# A helical minibinder on a PaaI family thioesterase

The target is a PaaI family thioesterase from Hyphomicrobiales, possibly a single domain of the full protein. The site spans β-strands, their adjoining loops and one face of a helix.

Target sequence: MGEQAAAAATTNFDPAAHGWKIMKNQGFSSLVGPMWAKRDGEGWRYAFLAEDKHENRQGAVHGGMLMTFADHAIGFVAWEAAGRRKCVTMQLENQFLAAVRHGDFVECDTEVVRAAKTVIFLRGVLKVKGKAVMAAHGIWKVIE

Starting minibinder, 71 residues: MSLREQILRAIDELGADAQEDAVALQRELVELKRAGASDEEIRREMRELAREILEENPDSELAKEILRIVS

Modelled complex:
């Protein structure tokens, strides 16, 4: 009768309600997705919503998933910075700063550090509700 | 609704299925706005880009909608 409803109600973030759209993914990204995209001013934002399938055995989002998402999100920024020429990841280095849990909406803030002719240097920070959970540094190689 | 707004709405509604194309179309529109392009220039440039997209992906619903808007 007076059982606490809080145990049955988990506040779930609904990205669609905030203007995000599920991206069509292919290959590896379709296995780990969906990834989300949202137009933001003159650019784009990317995210994923952590689910059970992303968890390691301790119940936190697997570090490999965070790296996969960083590669995806930073990669789009690198590709655009390269004038939309084909790029591949040459290096992606990261520091895991905080655990990510089921239900967390993970976004990536990306900065182009340097766009040379065939090499793009970038930094990214993965965030949950504005708090940094992973720092990333990457190098993309233009191969077109 | 302005031509620019119609194009952005199409990108928002249809772009997630073809994110690379959405990025390209948005970038072109941004550059056209910065250049002070007229509606006719926007129609011409966006039509050309949408046709290029359709050459690579004839099933692109985004590119088809852009063509409809800028016809």
């Amino acid at each position: 009768m007076g059982e606490q409803a809080a145990a049955a109600a988990t506040t779930n973030f609904d990205p669609a309600a905030h203007g995000w759209k599920i991206m069509k993914n292919q290959g590896f990204s379709s296995l780990v997705g969906p990834m989300w995209a949202k137009r933001d001013g003159e650019g784009w934002r990317y995210a994923f919503l952590a689910e059970d399938k992303h968890e390691n055995r301790q119940g936190a989002v697997h570090g490999g998933m965070l790296m996969t998402f960083a590669d995806h999100a930073i990669g789009f920024v690198a590709w655009e910075a390269a004038g939309r020429r084909k790029c591949v990841t040459m290096q992606l280095e990261n520091q895991f700063l905080a655990a990510v849990r089921h239900g967390d909406f993970v976004e990536c803030d990306t900065e182009v550090v340097r766009a040379a002719k065939t090499v793009i240097f970038l930094r990214g920070v993965l965030k949950v509700k504005g708090k940094a959970v992973m720092a990333a540094h990457g190098i993309w190689k233009v191969i077109e | 609704m302005s031509l620019r707004e119609q194009i952005l709405r199409a990108i928002d509604e249809l772009g997630a299925d073809a994110q690379e194309d959405a990025v390209a179309l948005q970038r072109e529109l941004v550059e056209l706005k910065r250049a002070g392009a007229s509606d006719e220039e926007i129609r011409r440039e966006m039509r050309e880009l949408a046709r290029e997209i359709l050459e690579e992906n004839p099933d692109s619903e985004l590119a088809k909608e852009i063509l409809r808007i800028v016809s």

On the target, W44 and Y46 sit on a strand near helical F76 and W79, forming an aromatic patch with M23 alongside. Around it lie the charged K21, K24, R39, E42, E80 and R84. The binder meets this surface with its first two helices.

All structures here are computed, and every verdict on binding comes from a prediction of the interface, with nothing measured. Each candidate is made from, and compared with, the parent sequence, meaning the best design up to that point.

## The aromatic patch

The first candidate is Q19Y, at the start of binder helix 2. The glutamine lies against target M23, W44, Y46 and F76 and hydrogen bonds to Y46. Relative to the parent sequence, Q19Y is predicted to be far worse, and it is dropped. Tyrosine keeps the same neighbours without the hydrogen bond. Its large, rigid ring probably fits poorly in a space already lined with aromatics.

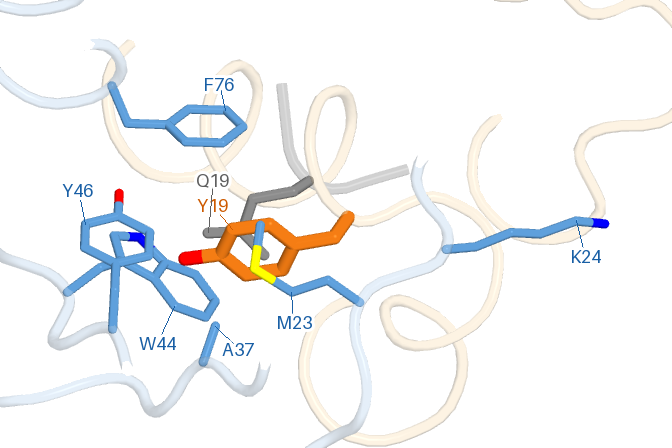
Binder Q19Y among target M23, W44, Y46 and F76, with the old side chain gray, the new one orange and target residues blue. The close-ups each come from a single predicted structure, whose polar contacts are dashed; a bond that most other predictions lack is treated as absent in the text.

Next we look at D17S/A22E. Binder D17, at the end of helix 1, only grazes target K24, while A22 in helix 2 rests on target W44. The predicted call is much reduced binding, so neither replacement is kept. S17 and E22 have the same partners as before, but binder A16 loses its contact with target K21 and its backbone hydrogen bond to K24, and binder Q19 loses its bond to target Y46. A charged glutamate wedged against tryptophan may displace the binder, though the two replacements cannot be separated here.

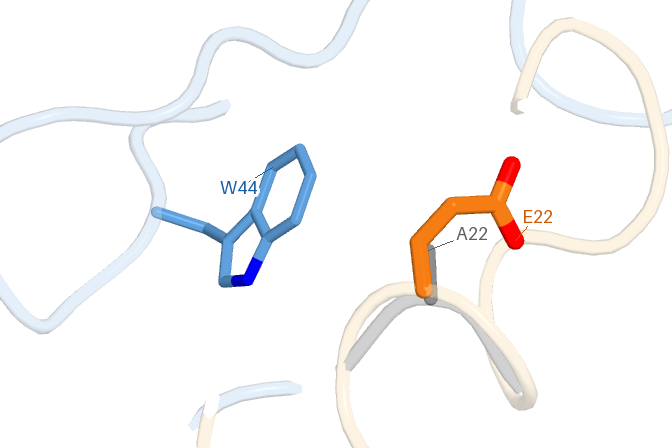
Binder A22E beside target W44.

V23I adds a carbon to a helix 2 valine that touches target W44, W79 and E80. Against the target, V23I makes for a better predicted binder, and it enters the parent sequence. Isoleucine retains those contacts and also reaches target F76, which binder E20 no longer touches. The likely gain is fuller hydrophobic packing from a side chain of similar, branched shape.

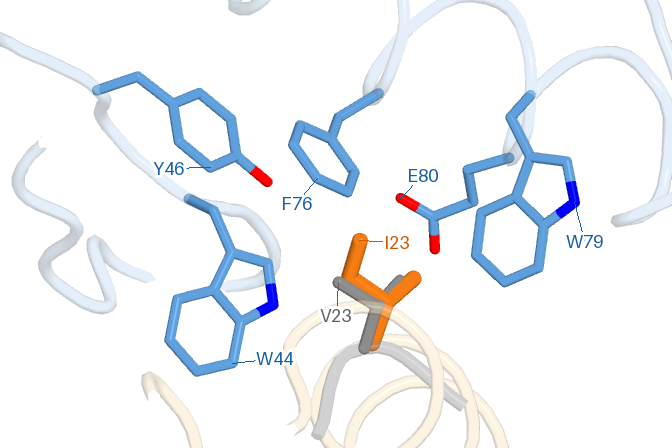
Binder V23I with target W44, Y46, F76, W79 and E80.

D17Q/Q19I replaces the aspartate that brushes target I22 and K24, along with the glutamine bonded to target Y46 in the aromatic patch. Given these replacements, the candidate is expected to surpass the parent sequence in binding, and both are carried forward. Q17 hydrogen bonds to the backbone of target I22 and lies along K24. I19 keeps the glutamine's packing partners, while binder I23 slips off target F76 and binder Q26 stops packing against target W44.

Either replacement could supply the gain, but the hydrogen bond to target Y46 is evidently dispensable in this setting. That points to size or shape as the earlier trouble with tyrosine.

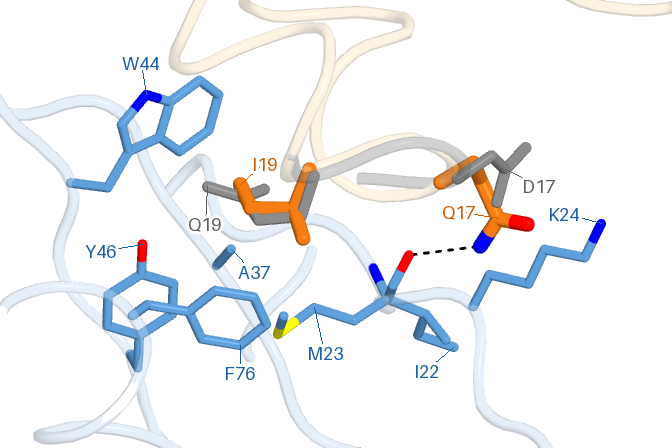
Binder D17Q/Q19I with target I22, M23, K24, W44, Y46 and F76.

## The charged rim

In L8F/R27Q, the helix 1 leucine starts out against target R39, and the helix 2 arginine forms a salt bridge with target E80. Once the pair is replaced, the modelled interaction is undermined, and the parent sequence stands. F8 still meets target R39. Q27 hydrogen bonds to target R84 and the backbone of E80, and binder I23 loses touch with target W44. Neutral hydrogen bonds may be a poor exchange for the charge pair, although the bulkier F8 could share the blame.

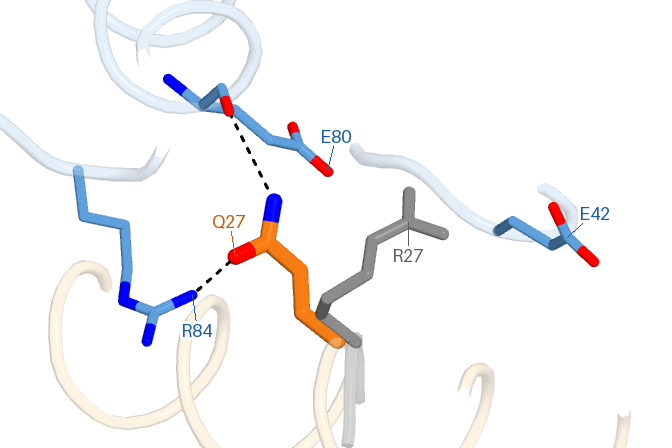
Binder R27Q near target E42, E80 and R84.

G15F/Q17Y puts two rings at the end of helix 1. The glycine scarcely reaches target W44, and the glutamine holds the backbone of target I22 while touching K24. Compared with the parent sequence, the prediction is worse, and the pair is set aside. F15 does reach target K21, A37 and W44, and binder I23 and Q26 recover their packing against target F76 and W44, respectively.

However, Y17 lacks the backbone bond and only skims target K24. Binder E13 also loses a salt bridge to target K21, and binder A16 and I19 part from target M23 and Y46, respectively. The added bulk seems to buy new contacts by disturbing existing ones.

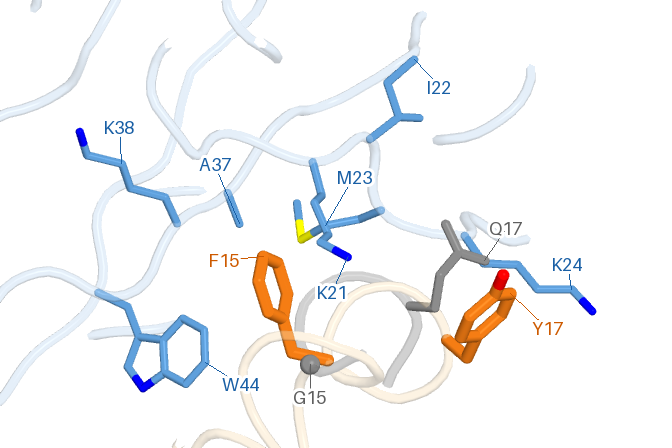
Binder G15F/Q17Y with target K21, I22, K24, A37 and W44.

Now consider Q26Y/R27A in helix 2. Q26 lies against target R39 and E42, with hydrogen bonds to W44 and the backbone of G41 and E42, while binder R27 pairs with target E80. The prediction is sharply reduced binding, so both are discarded. Y26 keeps the packing but, of the hydrogen bonds, only that to target G41. A27 has no salt bridge and hardly reaches target R84. Binder V30 and R34 both lose target E42, and binder Q17 comes off target K24. Removing R27 is again a suspect, but tyrosine may also crowd the target loop.

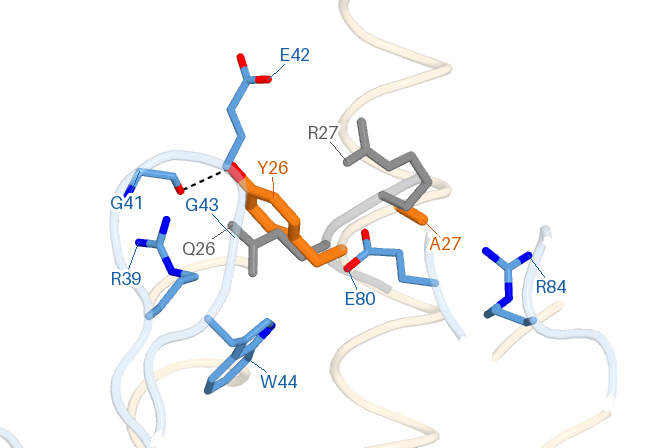
Binder Q26Y/R27A with target R39, G41, E42, W44, E80 and R84.

A18D sits in the loop between the binder helices, where alanine has no lasting target contact. Against the target, it makes for an essentially unchanged predicted binder and is not adopted. The aspartate does form a salt bridge with target K24. At an exposed edge, such a pair probably gains little over leaving both charges in water.

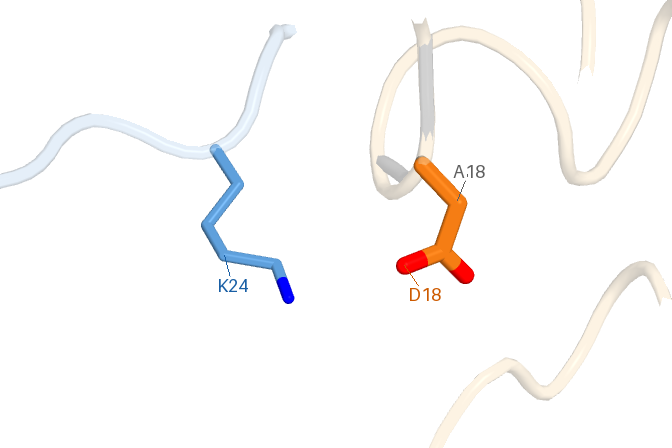
Binder A18D next to target K24.

## The target's glycine-containing turn and the binder's periphery

Q26L removes the amide that bonds to target W44 and the backbone of G41 and E42, from a side chain that also leans on target R39 and E42. With this replacement, the candidate is expected to outdo the parent sequence in binding, and it becomes the new parent. Leucine nestles against target R39, E42, G43 and W44, and binder I23 regains target F76. A close nonpolar fit appears to be worth more here than hydrogen bonds, whose partners must first shed water.

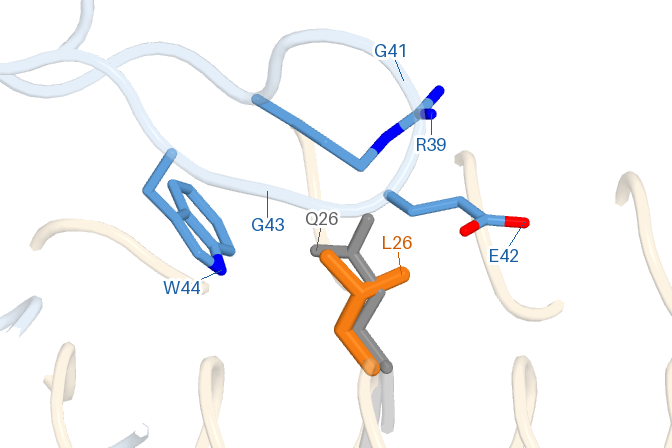
Binder Q26L against target R39, G41, E42, G43 and W44.

L14Y changes a helix 1 leucine that makes no consistent contact with the target. Once it is made, the computed interaction is preserved at about the level of the parent sequence, which keeps its leucine. Tyrosine finds no steady partner either, presumably because this position lies outside the binding face.

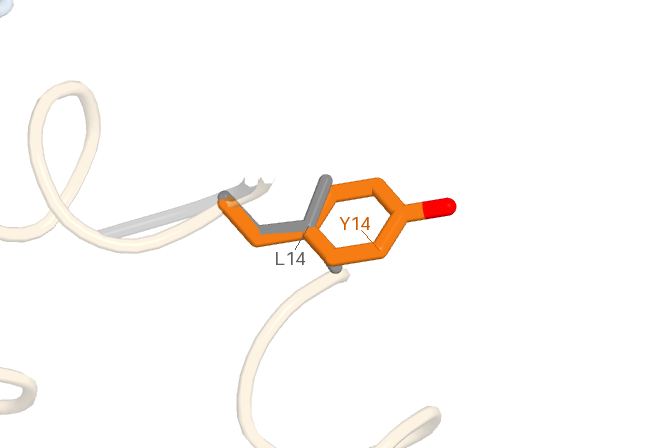
Binder L14Y, with no target residue near enough to be drawn.

L26M exchanges the leucine seated against target R39, E42, G43 and W44 for an unbranched side chain. Set against the parent sequence, L26M is predicted to be worse, so leucine stays. Methionine retains only target E42, and binder I23 loses target W44. Hydrophobicity alone seems insufficient, and leucine's compact fork probably fills this corner better than a long, flexible chain.

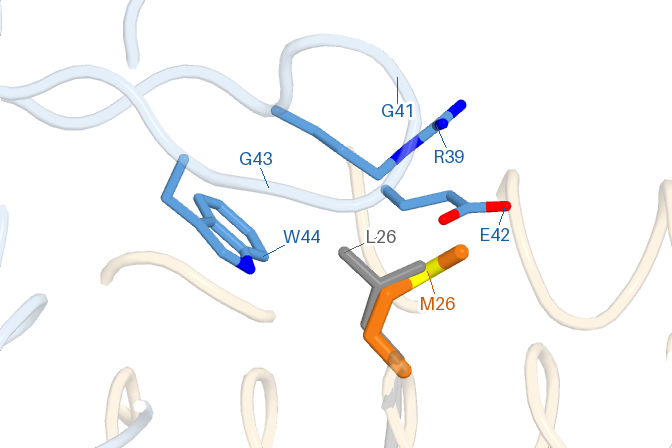
Binder L26M against target R39, G41, E42, G43 and W44.

We look at A18D again, now with L26 in place and the loop alanine still lacking a steady partner. The predicted call is no real effect on binding, and alanine remains. The salt bridge to target K24 reappears, reinforcing the impression that this peripheral pair contributes little.

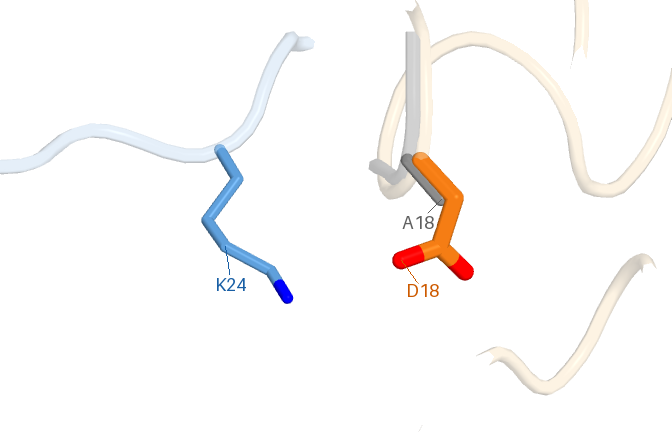
Binder A18D and target K24.

## Along the binding face of helix 2

R34K alters the arginine that forms a salt bridge with target E42, far along helix 2. It makes for much the same predicted binder, and the parent sequence keeps arginine. Lysine only just reaches target E42, so a well-formed bridge seems unnecessary. A positive charge nearby may be enough.

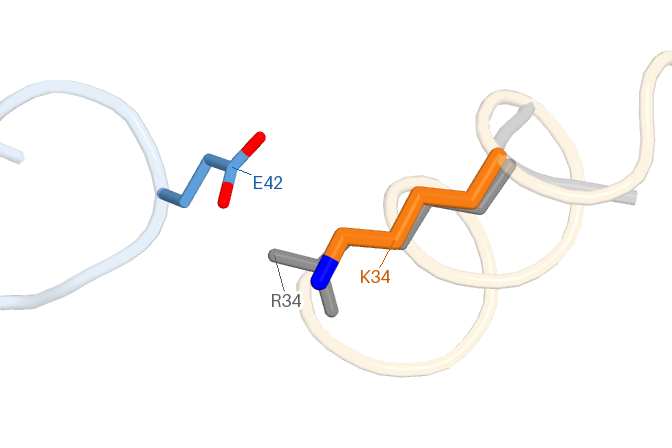
Binder R34K near target E42.

R34M puts a neutral side chain in place of that same partner of target E42. Given R34M, the candidate is expected to fall far short of the parent sequence in binding, and it is rejected. The binder cannot be placed reliably, so there are no new contacts to interpret. Since lysine is tolerated, the loss of positive charge near the acidic turn is a plausible cause.

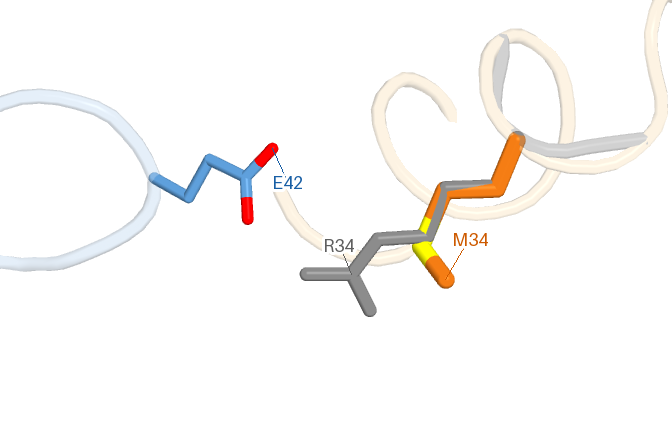
Binder R34M near target E42, with the variant laid onto the parent's pose.

A22H introduces a ring where the binder's alanine methyl rests on target W44. Once it is made, the predicted interaction is severely undermined, and alanine is retained. This candidate also has no trustworthy bound arrangement. Taken with the earlier candidate containing A22E, it suggests that the helix passes too close to the tryptophan to admit a large side chain.

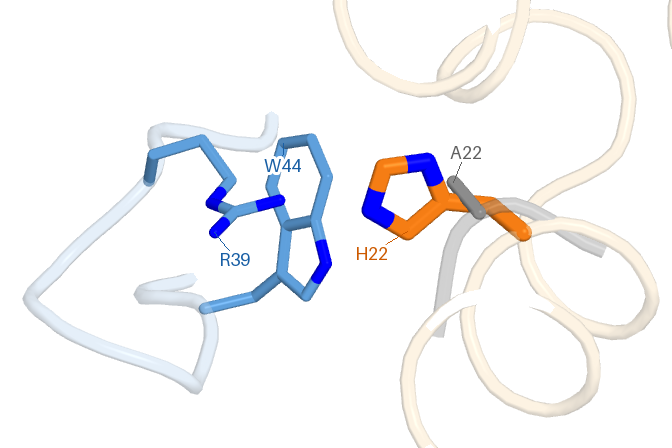
Binder A22H with target R39 and W44.

E20Q neutralizes a helix 2 glutamate that lies against target W79. Relative to the parent sequence, the prediction is about equivalent, and the replacement is not taken up. Glutamine touches target W79 too, so the contact probably depends on the shape the two side chains share more than on charge.

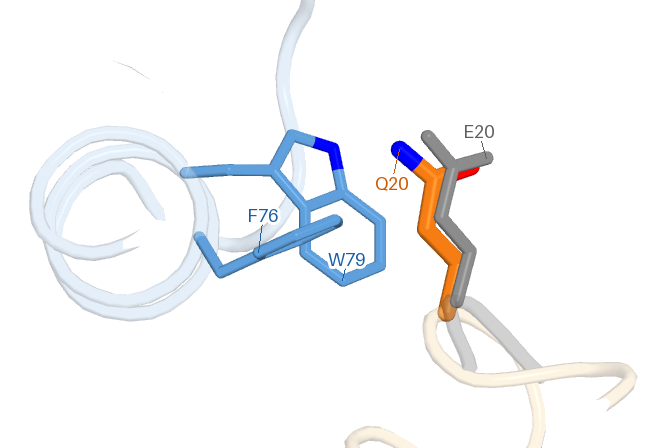
Binder E20Q beside target F76 and W79.

## The interface as a whole

The best design carries D17Q/Q19I/V23I/Q26L. It is predicted to bind far better than the starting design, and its interface is modelled with confidence.

Final sequence: MSLREQILRAIDELGAQAIEDAIALLRELVELKRAGASDEEIRREMRELAREILEENPDSELAKEILRIVS

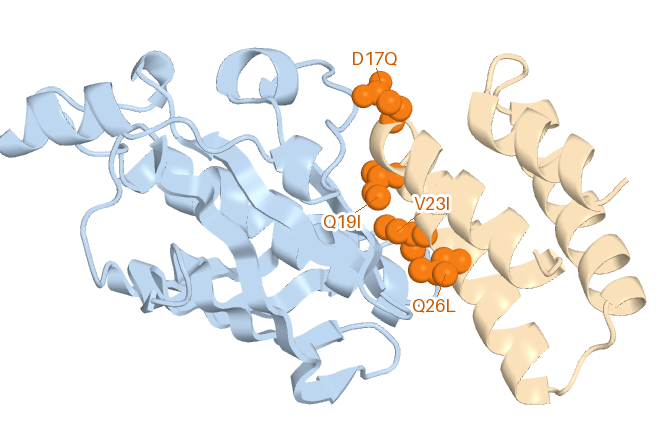
The final complex, with the target pale blue, the binder pale orange and side chains that differ from the start shown as orange spheres.

The predictions favor branched aliphatic side chains around target W44. Binder I19 and I23 cover the aromatic patch, and L26 fits between the tryptophan and the neighbouring turn. The gains at binder positions 23 and 26 are each shown by a single replacement, whereas I19 shares its credit with Q17, which bonds to the backbone of target I22. Binder position 22 appears to need something as small as alanine.

At the rim, the predictions favor arginine or lysine at binder position 34, facing target E42. They probably also favor R27 opposite target E80, though it is never replaced alone. The replacements tried at binder positions 14, 18 and 20 matter little, even when they add a salt bridge.

For predicted binding, the things to avoid in the binder are tyrosine at 19, a large residue at 22, and methionine at 26 or 34. Aromatics at 8, 15, 17 and 26 also deserve caution, though that evidence comes only from paired replacements.